Shaping a nanobody against a DUF721 domain-containing protein

The surface this nanobody covers is a mostly helical patch, formed by two separate stretches of chain, on a DUF721 domain-containing protein from Betaproteobacteria. All structures and outcomes here are computed predictions, plausible but untested by experiment.

Target sequence: MTPPPKQQAHTRPLSEALGANAMLGNLLERLRESEARLRCVRQVLPPAMRAHVRGGVLDEEGWNLLVPNSAVAAKLRQCLPLIEQVLLEDGWRRVALRVKVQAPER

Starting nanobody: EVQLVESGGGVVQPGGSLRLSCAASGSTSNIKGMYWYRQAAGIERELIATIRSDGKTVYVDSVKGRFTISRDNSENTMYLQMNSLRAEDTGLYYCAARSAIDDTYILYWGQGTLVTVSS

The two are predicted to dock like this:
């Protein structure tokens, strides 16, 4: 009958991680979190911008949002305060949002 | 399911004001946040303002200080007070709401209300 600690918005299992298998588990958790956050962000973005925005590195200091060029980056940066609010409403802990330009993958 | 109806659009001179309303009905108890978007001709719809269920508001820089989002004690109506309107504010304004259902969030849209800023 243990409440899952929500100690909550924090990265609770990460403090236990040592060795290669623990390191892989921590990476998978960060990837899942990045994907979940991206779904939240994409829901409120216009459809055309939605296709251009990808999730990047998520760590304790911040989360990278990847875009294909500086024009999309400028538009996304205008929306960052609103995106932060949507993420907080969904219950995600606050992290810095960093917009990075990265050429689209082929 | 949530239904949203915008009203209050119209024609106004530069420097003027308008107040938009968004009335929500249906299954409104699960609404987590509400949003205003606008779309000018030939460009994509942009998110311009949000209000969380706890009342916190955030705006894009282009409207900050001129537009104010608020909600009525009737709990199901959101407003956008638009002051110091400029020609670039012309466009179709949409209300949107995010509702949580079974760990899934669904975004509902209104039909839009037209705001024209011209001399």
């Amino acid at each position: 009958m243990t409440p899952p600690p929500k100690q909550q918005a924090h990265t609770r299992p990460l403090s236990e991680a040592l060795g290669a298998n623990a390191m892989l588990g921590n990476l998978l958790e960060r990837l899942r979190e990045s994907e979940a956050r991206l779904r939240c962000v994409r829901q409120v973005l216009p459809p055309a911008m939605r296709a251009h925005v990808r999730g990047g590195v998520l760590d304790e200091e911040g989360w990278n949002l990847l875009v294909p060029n500086s024009a999309v980056a400028a538009k996304l940066r205008q929306c960052l305060p609103l995106i932060e609010q949507v993420l907080l409403e969904d219950g995600w802990r606050r992290v810095a949002l960093r917009v990075k330009v990265q050429a689209p993958e082929r | 399911e949530v239904q949203l109806v915008e009203s209050g659009g119209g024609v106004v001179q530069p420097g003027g004001s308008l107040r938009l309303s968004c009335a929500a009905s249906g299954s409104t108890s699960n609404i987590k946040g509400m949003y205003w978007y606008r779309q000018a001709a030939g460009i994509e719809r942009e998110l311009i303002a949000t209000i969380r269920s706890d009342g916190k508001t955030v705006y894009v820089d282009s409207v900050k200080g001129r537009f104010t989002i608020s909600r009525d004690n009737s709990e199901n109506t959101m407003y956008l007070q638009m002051n110091s309107l400029r020609a670039e504010d012309t466009g179709l304004y949409y209300c949107a709401a995010r509702s949580a259902i079974d760990d899934t969030y669904i975004l509902y849209w209104g039909q839009g209300t037209l705001v024209t800023v011209s001399s």

Residues are numbered sequentially along each chain, not by an antibody scheme. Each variant is compared with the parent sequence, the best design up to that point. Substitutions are always in the nanobody, whose binding loops are CDR1, CDR2 and CDR3.

Lys32Arg changes a CDR1 residue with no assignable contacts, since the starting design has no reliable placement on the target. The swap is predicted to be tolerated, without gain, and is not kept. It preserves the charge and leaves the placement uncertain.

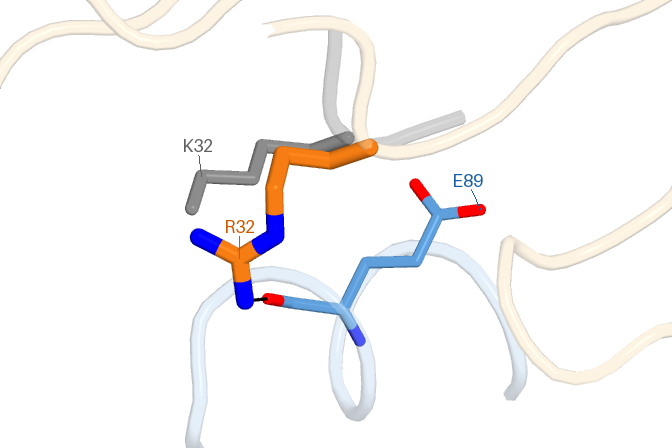
Lys32Arg near target Glu89, with the old side chain gray, the new one orange and target residues blue. Only one of the repeated predictions is pictured each time, with dashes for its possible hydrogen bonds; the description keeps to bonds found in a majority of the models.

Leu107Tyr puts an aromatic ring in CDR3, where the leucine's partners are likewise unknown. It is predicted to be damaging. With neither design docking convincingly, no contact explains why.

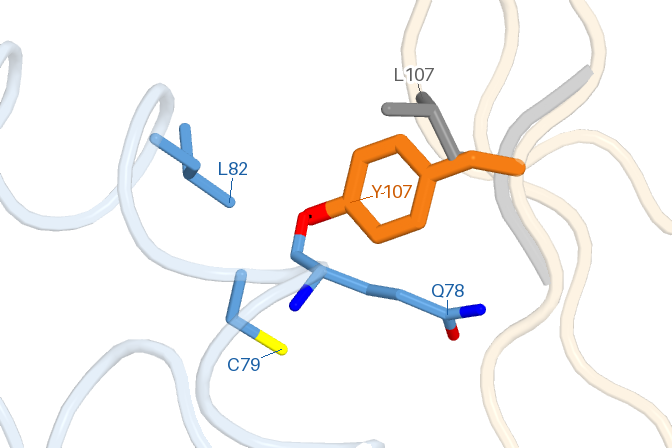
Leu107Tyr with target Gln78, Cys79 and Leu82, the two designs superimposed.

Val58Ala trims a CDR2 side chain that also lacks defined contacts. Predicted to be advantageous, this variant becomes the parent sequence. The nanobody now settles into place, with Ala58 against target Pro81 and Leu82. A lone methyl group probably fits this nonpolar spot more easily than branched valine.

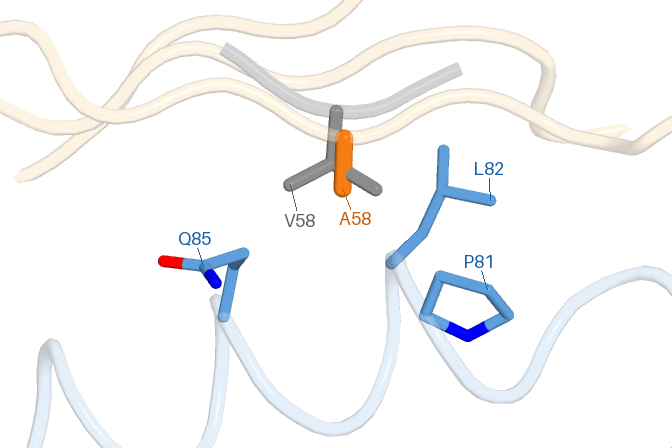
Val58Ala with target Pro81, Leu82 and Gln85.

Leu107Gln replaces a leucine that now rests against target Gln43. The change is predicted to be damaging, and the docking becomes uncertain. Since tyrosine also fares worse, the position may prefer a medium-sized, nonpolar side chain.

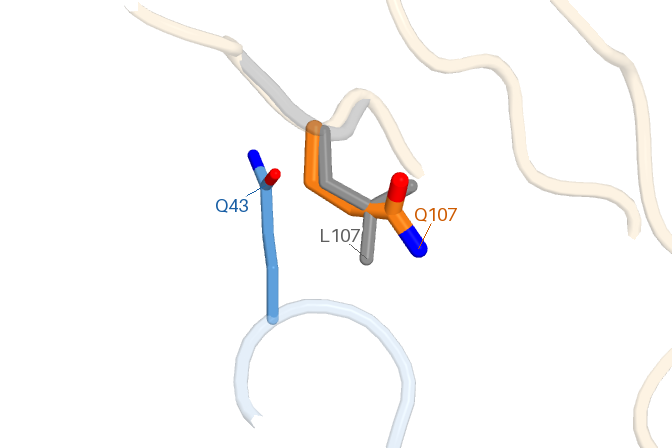
Leu107Gln with target Gln43, the two designs superimposed.

Tyr105His alters a CDR3 residue that lies against target Asp90 and forms a backbone hydrogen bond with target Gln43. It is predicted to be advantageous and is carried forward. Histidine keeps the backbone bond but gives up the Asp90 contact, so the contacts alone do not explain the gain.

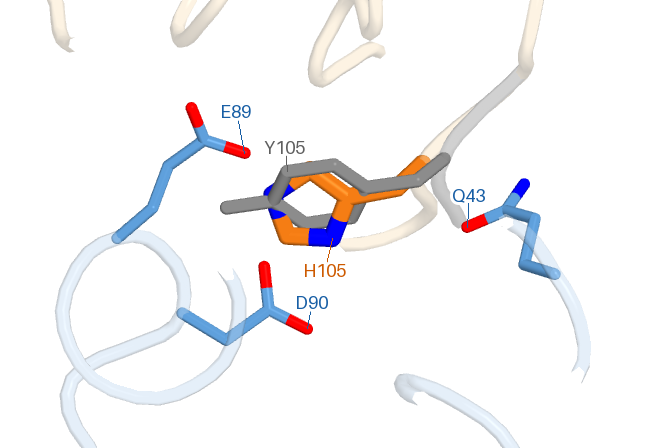
Tyr105His with target Gln43, Glu89 and Asp90.

Arg52Asn+Ala58Asp+Tyr59Asn+Arg98Tyr spans CDR2 and CDR3. Arg52 hydrogen-bonds to target Gln85 and leans on Glu89, while Ala58 and, faintly, Tyr59 meet target Pro81 and Leu82. Arg98 hydrogen-bonds to target Gln43 and forms salt bridges with Glu89 and Asp90. The set is predicted to be severely damaging, and no dependable complex remains. Removing two positive charges near acidic residues and putting an acid on a nonpolar spot could both contribute.

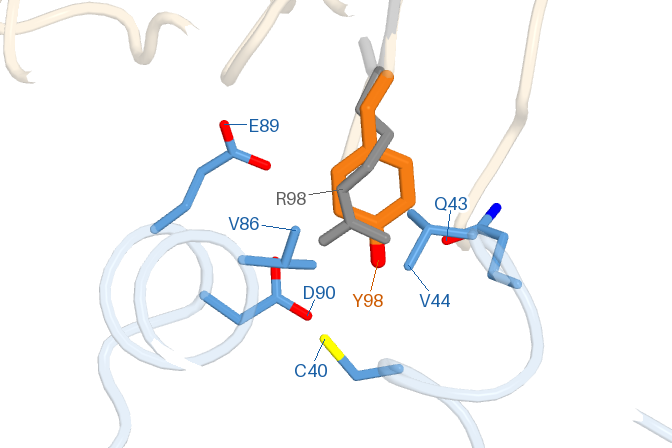
Arg98Tyr with target Cys40, Gln43, Val44, Val86, Glu89 and Asp90, the two designs superimposed.

Arg98Ser changes only the arginine linking target Gln43, Glu89 and Asp90. On its own it is predicted to be highly damaging. The nanobody loses its defined position, probably because serine has neither the reach nor the charge to engage those partners.

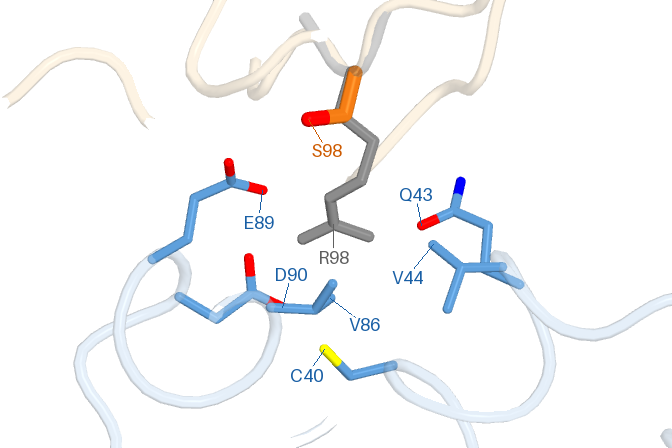
Arg98Ser with target Cys40, Gln43, Val44, Val86, Glu89 and Asp90, the two designs superimposed.

Ala58Leu enlarges the side chain facing target Pro81 and Leu82. The predicted effect is strongly damaging, and the placement becomes unreliable. Leucine is nonpolar like alanine, so size is the likely problem, as with valine.

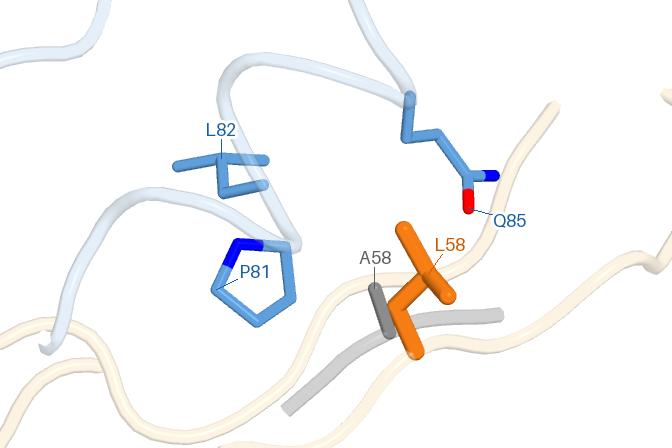
Ala58Leu with target Pro81, Leu82 and Gln85.

Lys32Arg comes up again, now with the lysine lying against target Glu89. Here it is predicted to be advantageous, and it joins the parent sequence. Arginine keeps that contact while Glu89 changes partners, gaining backbone and side-chain hydrogen bonds with nanobody Ser53 and losing its bonds to Tyr35 and Arg98. The benefit may lie in this rearrangement, which would explain why the same swap does nothing for a poorly placed nanobody.

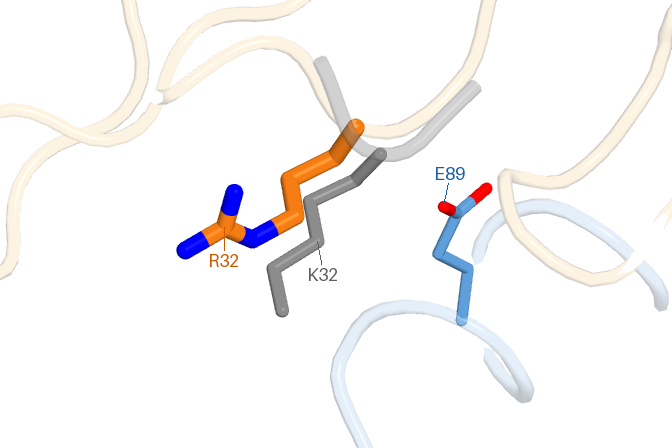
Lys32Arg with target Glu89.

Arg32Lys+Tyr35Val+Ser53Lys+Arg98Thr involves all three loops. Arg32 and Ser53 engage target Glu89, Tyr35 covers target Val44 and Val86, and Arg98 holds target Gln43 and Asp90. Together the substitutions are predicted to be very damaging, leaving no credible docking. Losing Arg98 might suffice, given the serine result, but the effects cannot be separated.

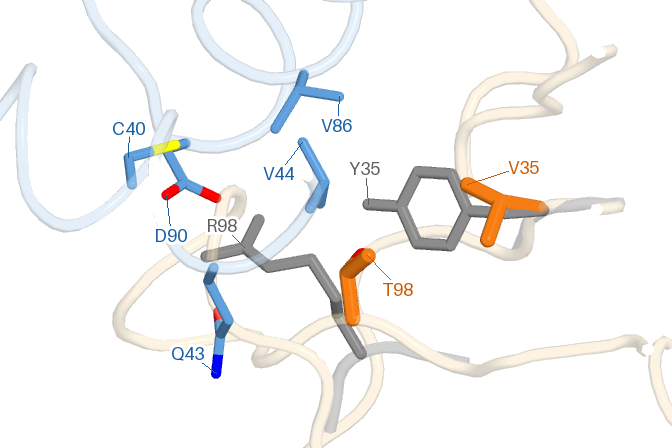
Arg98Thr and Tyr35Val with target Cys40, Gln43, Val44, Val86 and Asp90, the two designs superimposed.

Arg52Gln neutralizes a residue that hydrogen-bonds to target Gln85 and stretches along Gln85, Leu88 and Glu89. It is predicted to be severely damaging. Glutamine still touches Gln85 and Glu89, but the hydrogen bond and the Leu88 contact disappear, as does the backbone bond from nanobody Ser53 to Glu89. A new salt bridge between nanobody Glu44 and target Lys75 does not compensate. Arginine's length and charge appear to support its neighbor's contacts as well as its own.

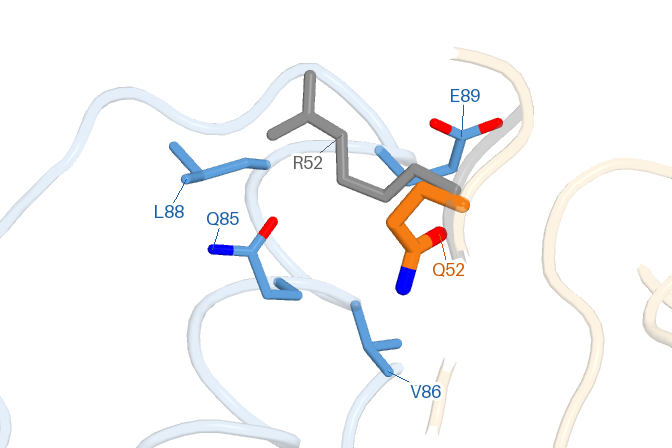
Arg52Gln with target Gln85, Val86, Leu88 and Glu89.

Asn30Gly+Ala100Lys+Asp102Ser+His105Tyr changes one CDR1 and two CDR3 residues that make no consistent target contact, along with His105, which has its backbone bond to target Gln43 and in this parent touches Asp90. The combination is predicted to be advantageous and becomes the parent sequence. Tyr105 makes the same contacts, and the other three still have no steady partner. Added positive charge near an acidic surface, or altered loop flexibility, might help. No single substitution can take the credit, especially as histidine earlier outperforms tyrosine.

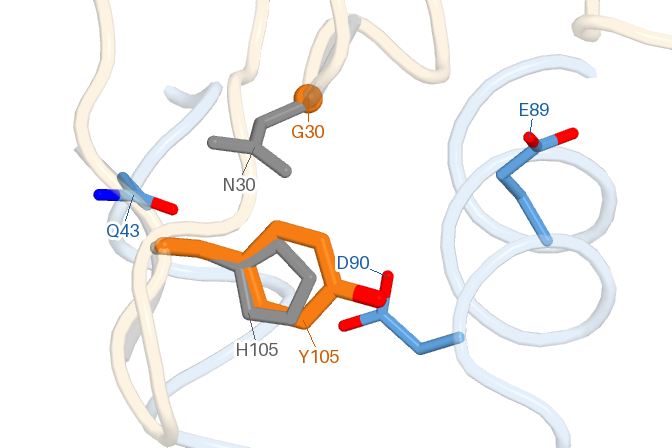
His105Tyr and Asn30Gly with target Gln43, Glu89 and Asp90.

Tyr59Leu replaces a CDR2 ring that only grazes target Leu82. It is predicted to be tolerated, and the parent sequence stays as it is. Leucine makes equally slight contact, suggesting that little depends on this side chain.

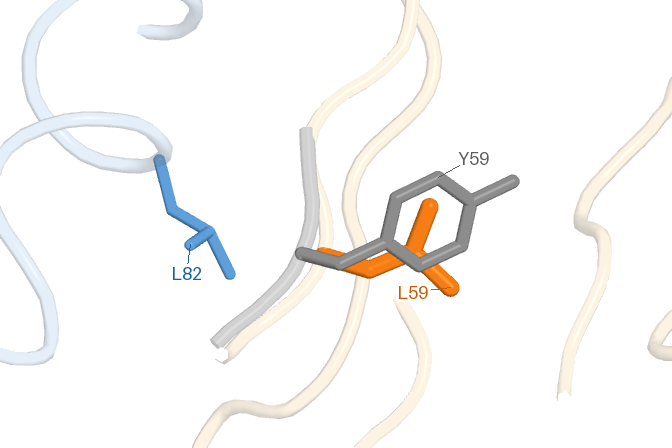
Tyr59Leu with target Leu82.

Ala58Leu recurs in the current parent, where alanine still sits on target Pro81 and Leu82. Once more it is predicted to be highly damaging. This time the complex holds, and leucine also reaches target Gln85. Nanobody Gly33, Tyr35 and Thr50 gain interactions, but Arg52 loses its hydrogen bond to Gln85 and Ser53 its backbone bond to Glu89. The extra bulk seems to shift CDR2, showing that new contacts can come at the cost of better ones.

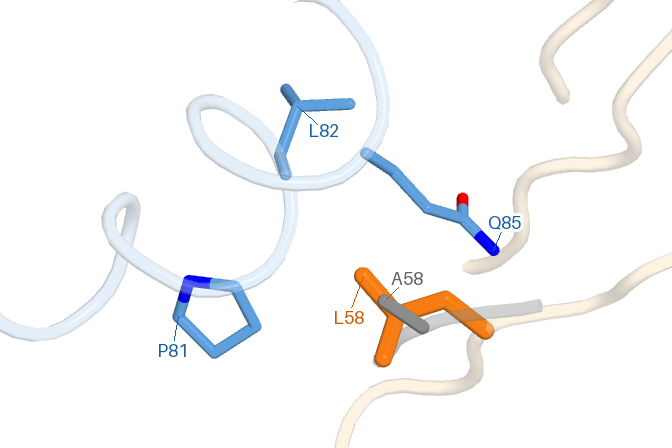
Ala58Leu with target Pro81, Leu82 and Gln85.

Ser53Asn lengthens a CDR2 residue that hydrogen-bonds to target Glu89 through both backbone and side chain. The prediction is a strongly damaging effect. Asparagine makes no lasting target contact, although nanobody Tyr35 regains a bond to Glu89. Serine's small hydroxyl probably allows a close approach that the larger amide cannot.

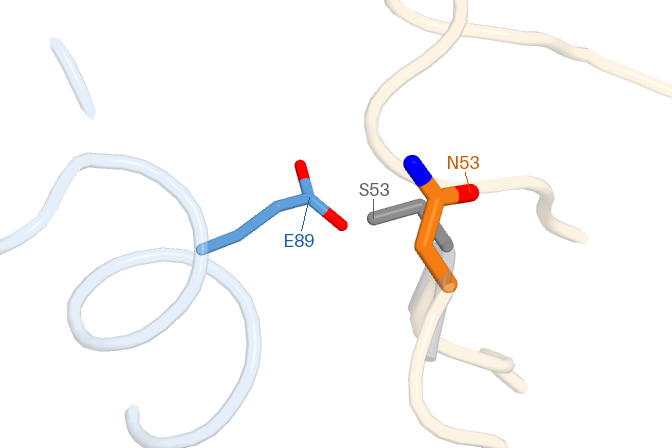
Ser53Asn with target Glu89.

Gly33Tyr+Arg52Thr+Arg98Tyr+Tyr105Asn replaces a CDR1 glycine that brushes target Glu89, the arginine bonded to target Gln85 and Glu89, and both CDR3 residues that bridge target Gln43 and Asp90. This variant is predicted to be severely damaging. It has no trustworthy placement, consistent with the cost of replacing either arginine alone.

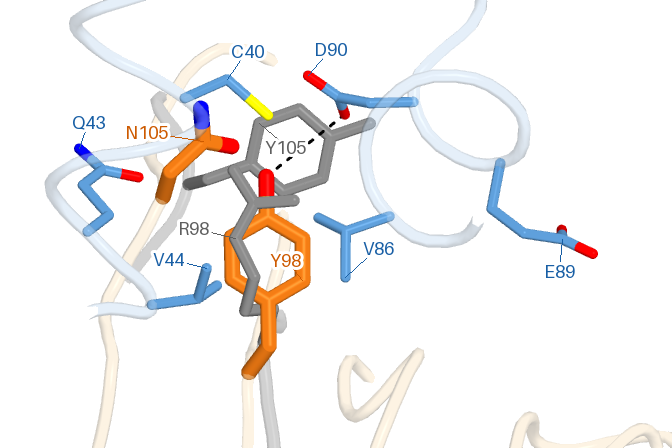
Arg98Tyr and Tyr105Asn with target Cys40, Gln43, Val44, Val86, Glu89 and Asp90.

Tyr59Phe removes the hydroxyl from the ring that skims target Leu82. Predicted to be tolerated but no better, it is not adopted. Phenylalanine lightly touches target Pro81 and Leu82, and the hydroxyl appears dispensable.

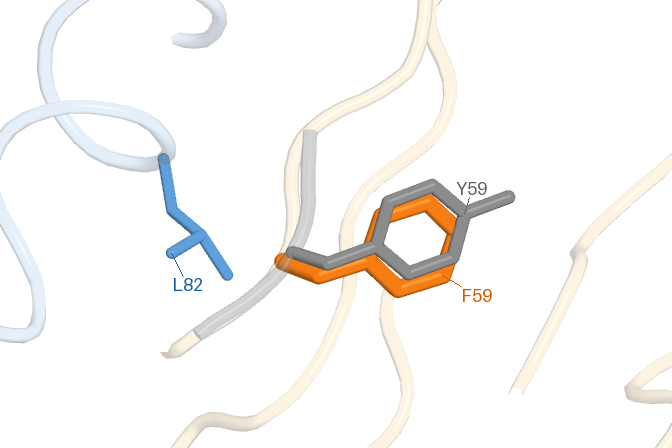
Tyr59Phe with target Leu82.

The best design overall carries Asn30Gly+Lys32Arg+Val58Ala+Ala100Lys+Asp102Ser, with position 105 back at its original tyrosine. It is predicted to be far better than the start, with a confidently modelled interface.

Final nanobody: EVQLVESGGGVVQPGGSLRLSCAASGSTSGIRGMYWYRQAAGIERELIATIRSDGKTAYVDSVKGRFTISRDNSENTMYLQMNSLRAEDTGLYYCAARSKISDTYILYWGQGTLVTVSS

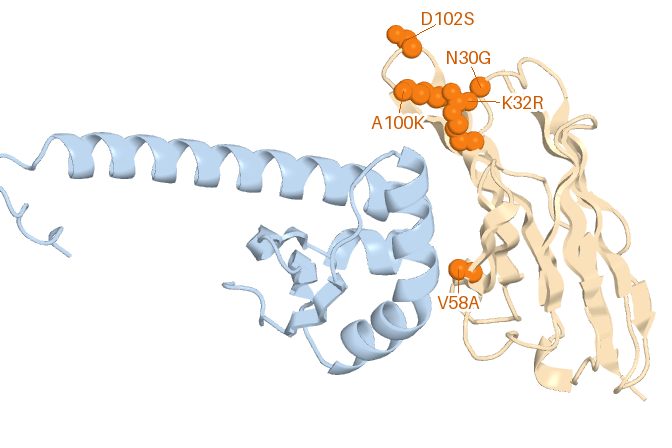
The final complex, with the target pale blue, the nanobody pale orange and side chains that differ from the start as orange spheres.

Against this target, the predictions favor long, positive side chains facing the acidic pair Glu89 and Asp90 and the nearby glutamines. Nanobody Arg52 engages target Gln85 and Glu89, and Arg98 engages target Gln43 and Asp90. A small hydrogen-bonding serine at 53 and arginine rather than lysine at 32 complete the grip on Glu89. In CDR3, leucine suits position 107, while either tyrosine or histidine at 105 supplies the backbone bond to Gln43.

On the nonpolar part of the site, the predictions favor a small alanine at 58 against target Pro81 and Leu82. Nanobody Tyr35 covers target Val44 and Val86, nanobody Leu47, Thr50 and Val60 meet target Leu82, and framework Tyr37 and Glu44 bond to the target backbone, though none of these is varied alone. Position 59 accepts leucine or phenylalanine without gain. The changes to avoid are added bulk at 53 or 58, glutamine or tyrosine at 107, and the loss of Arg52 or Arg98.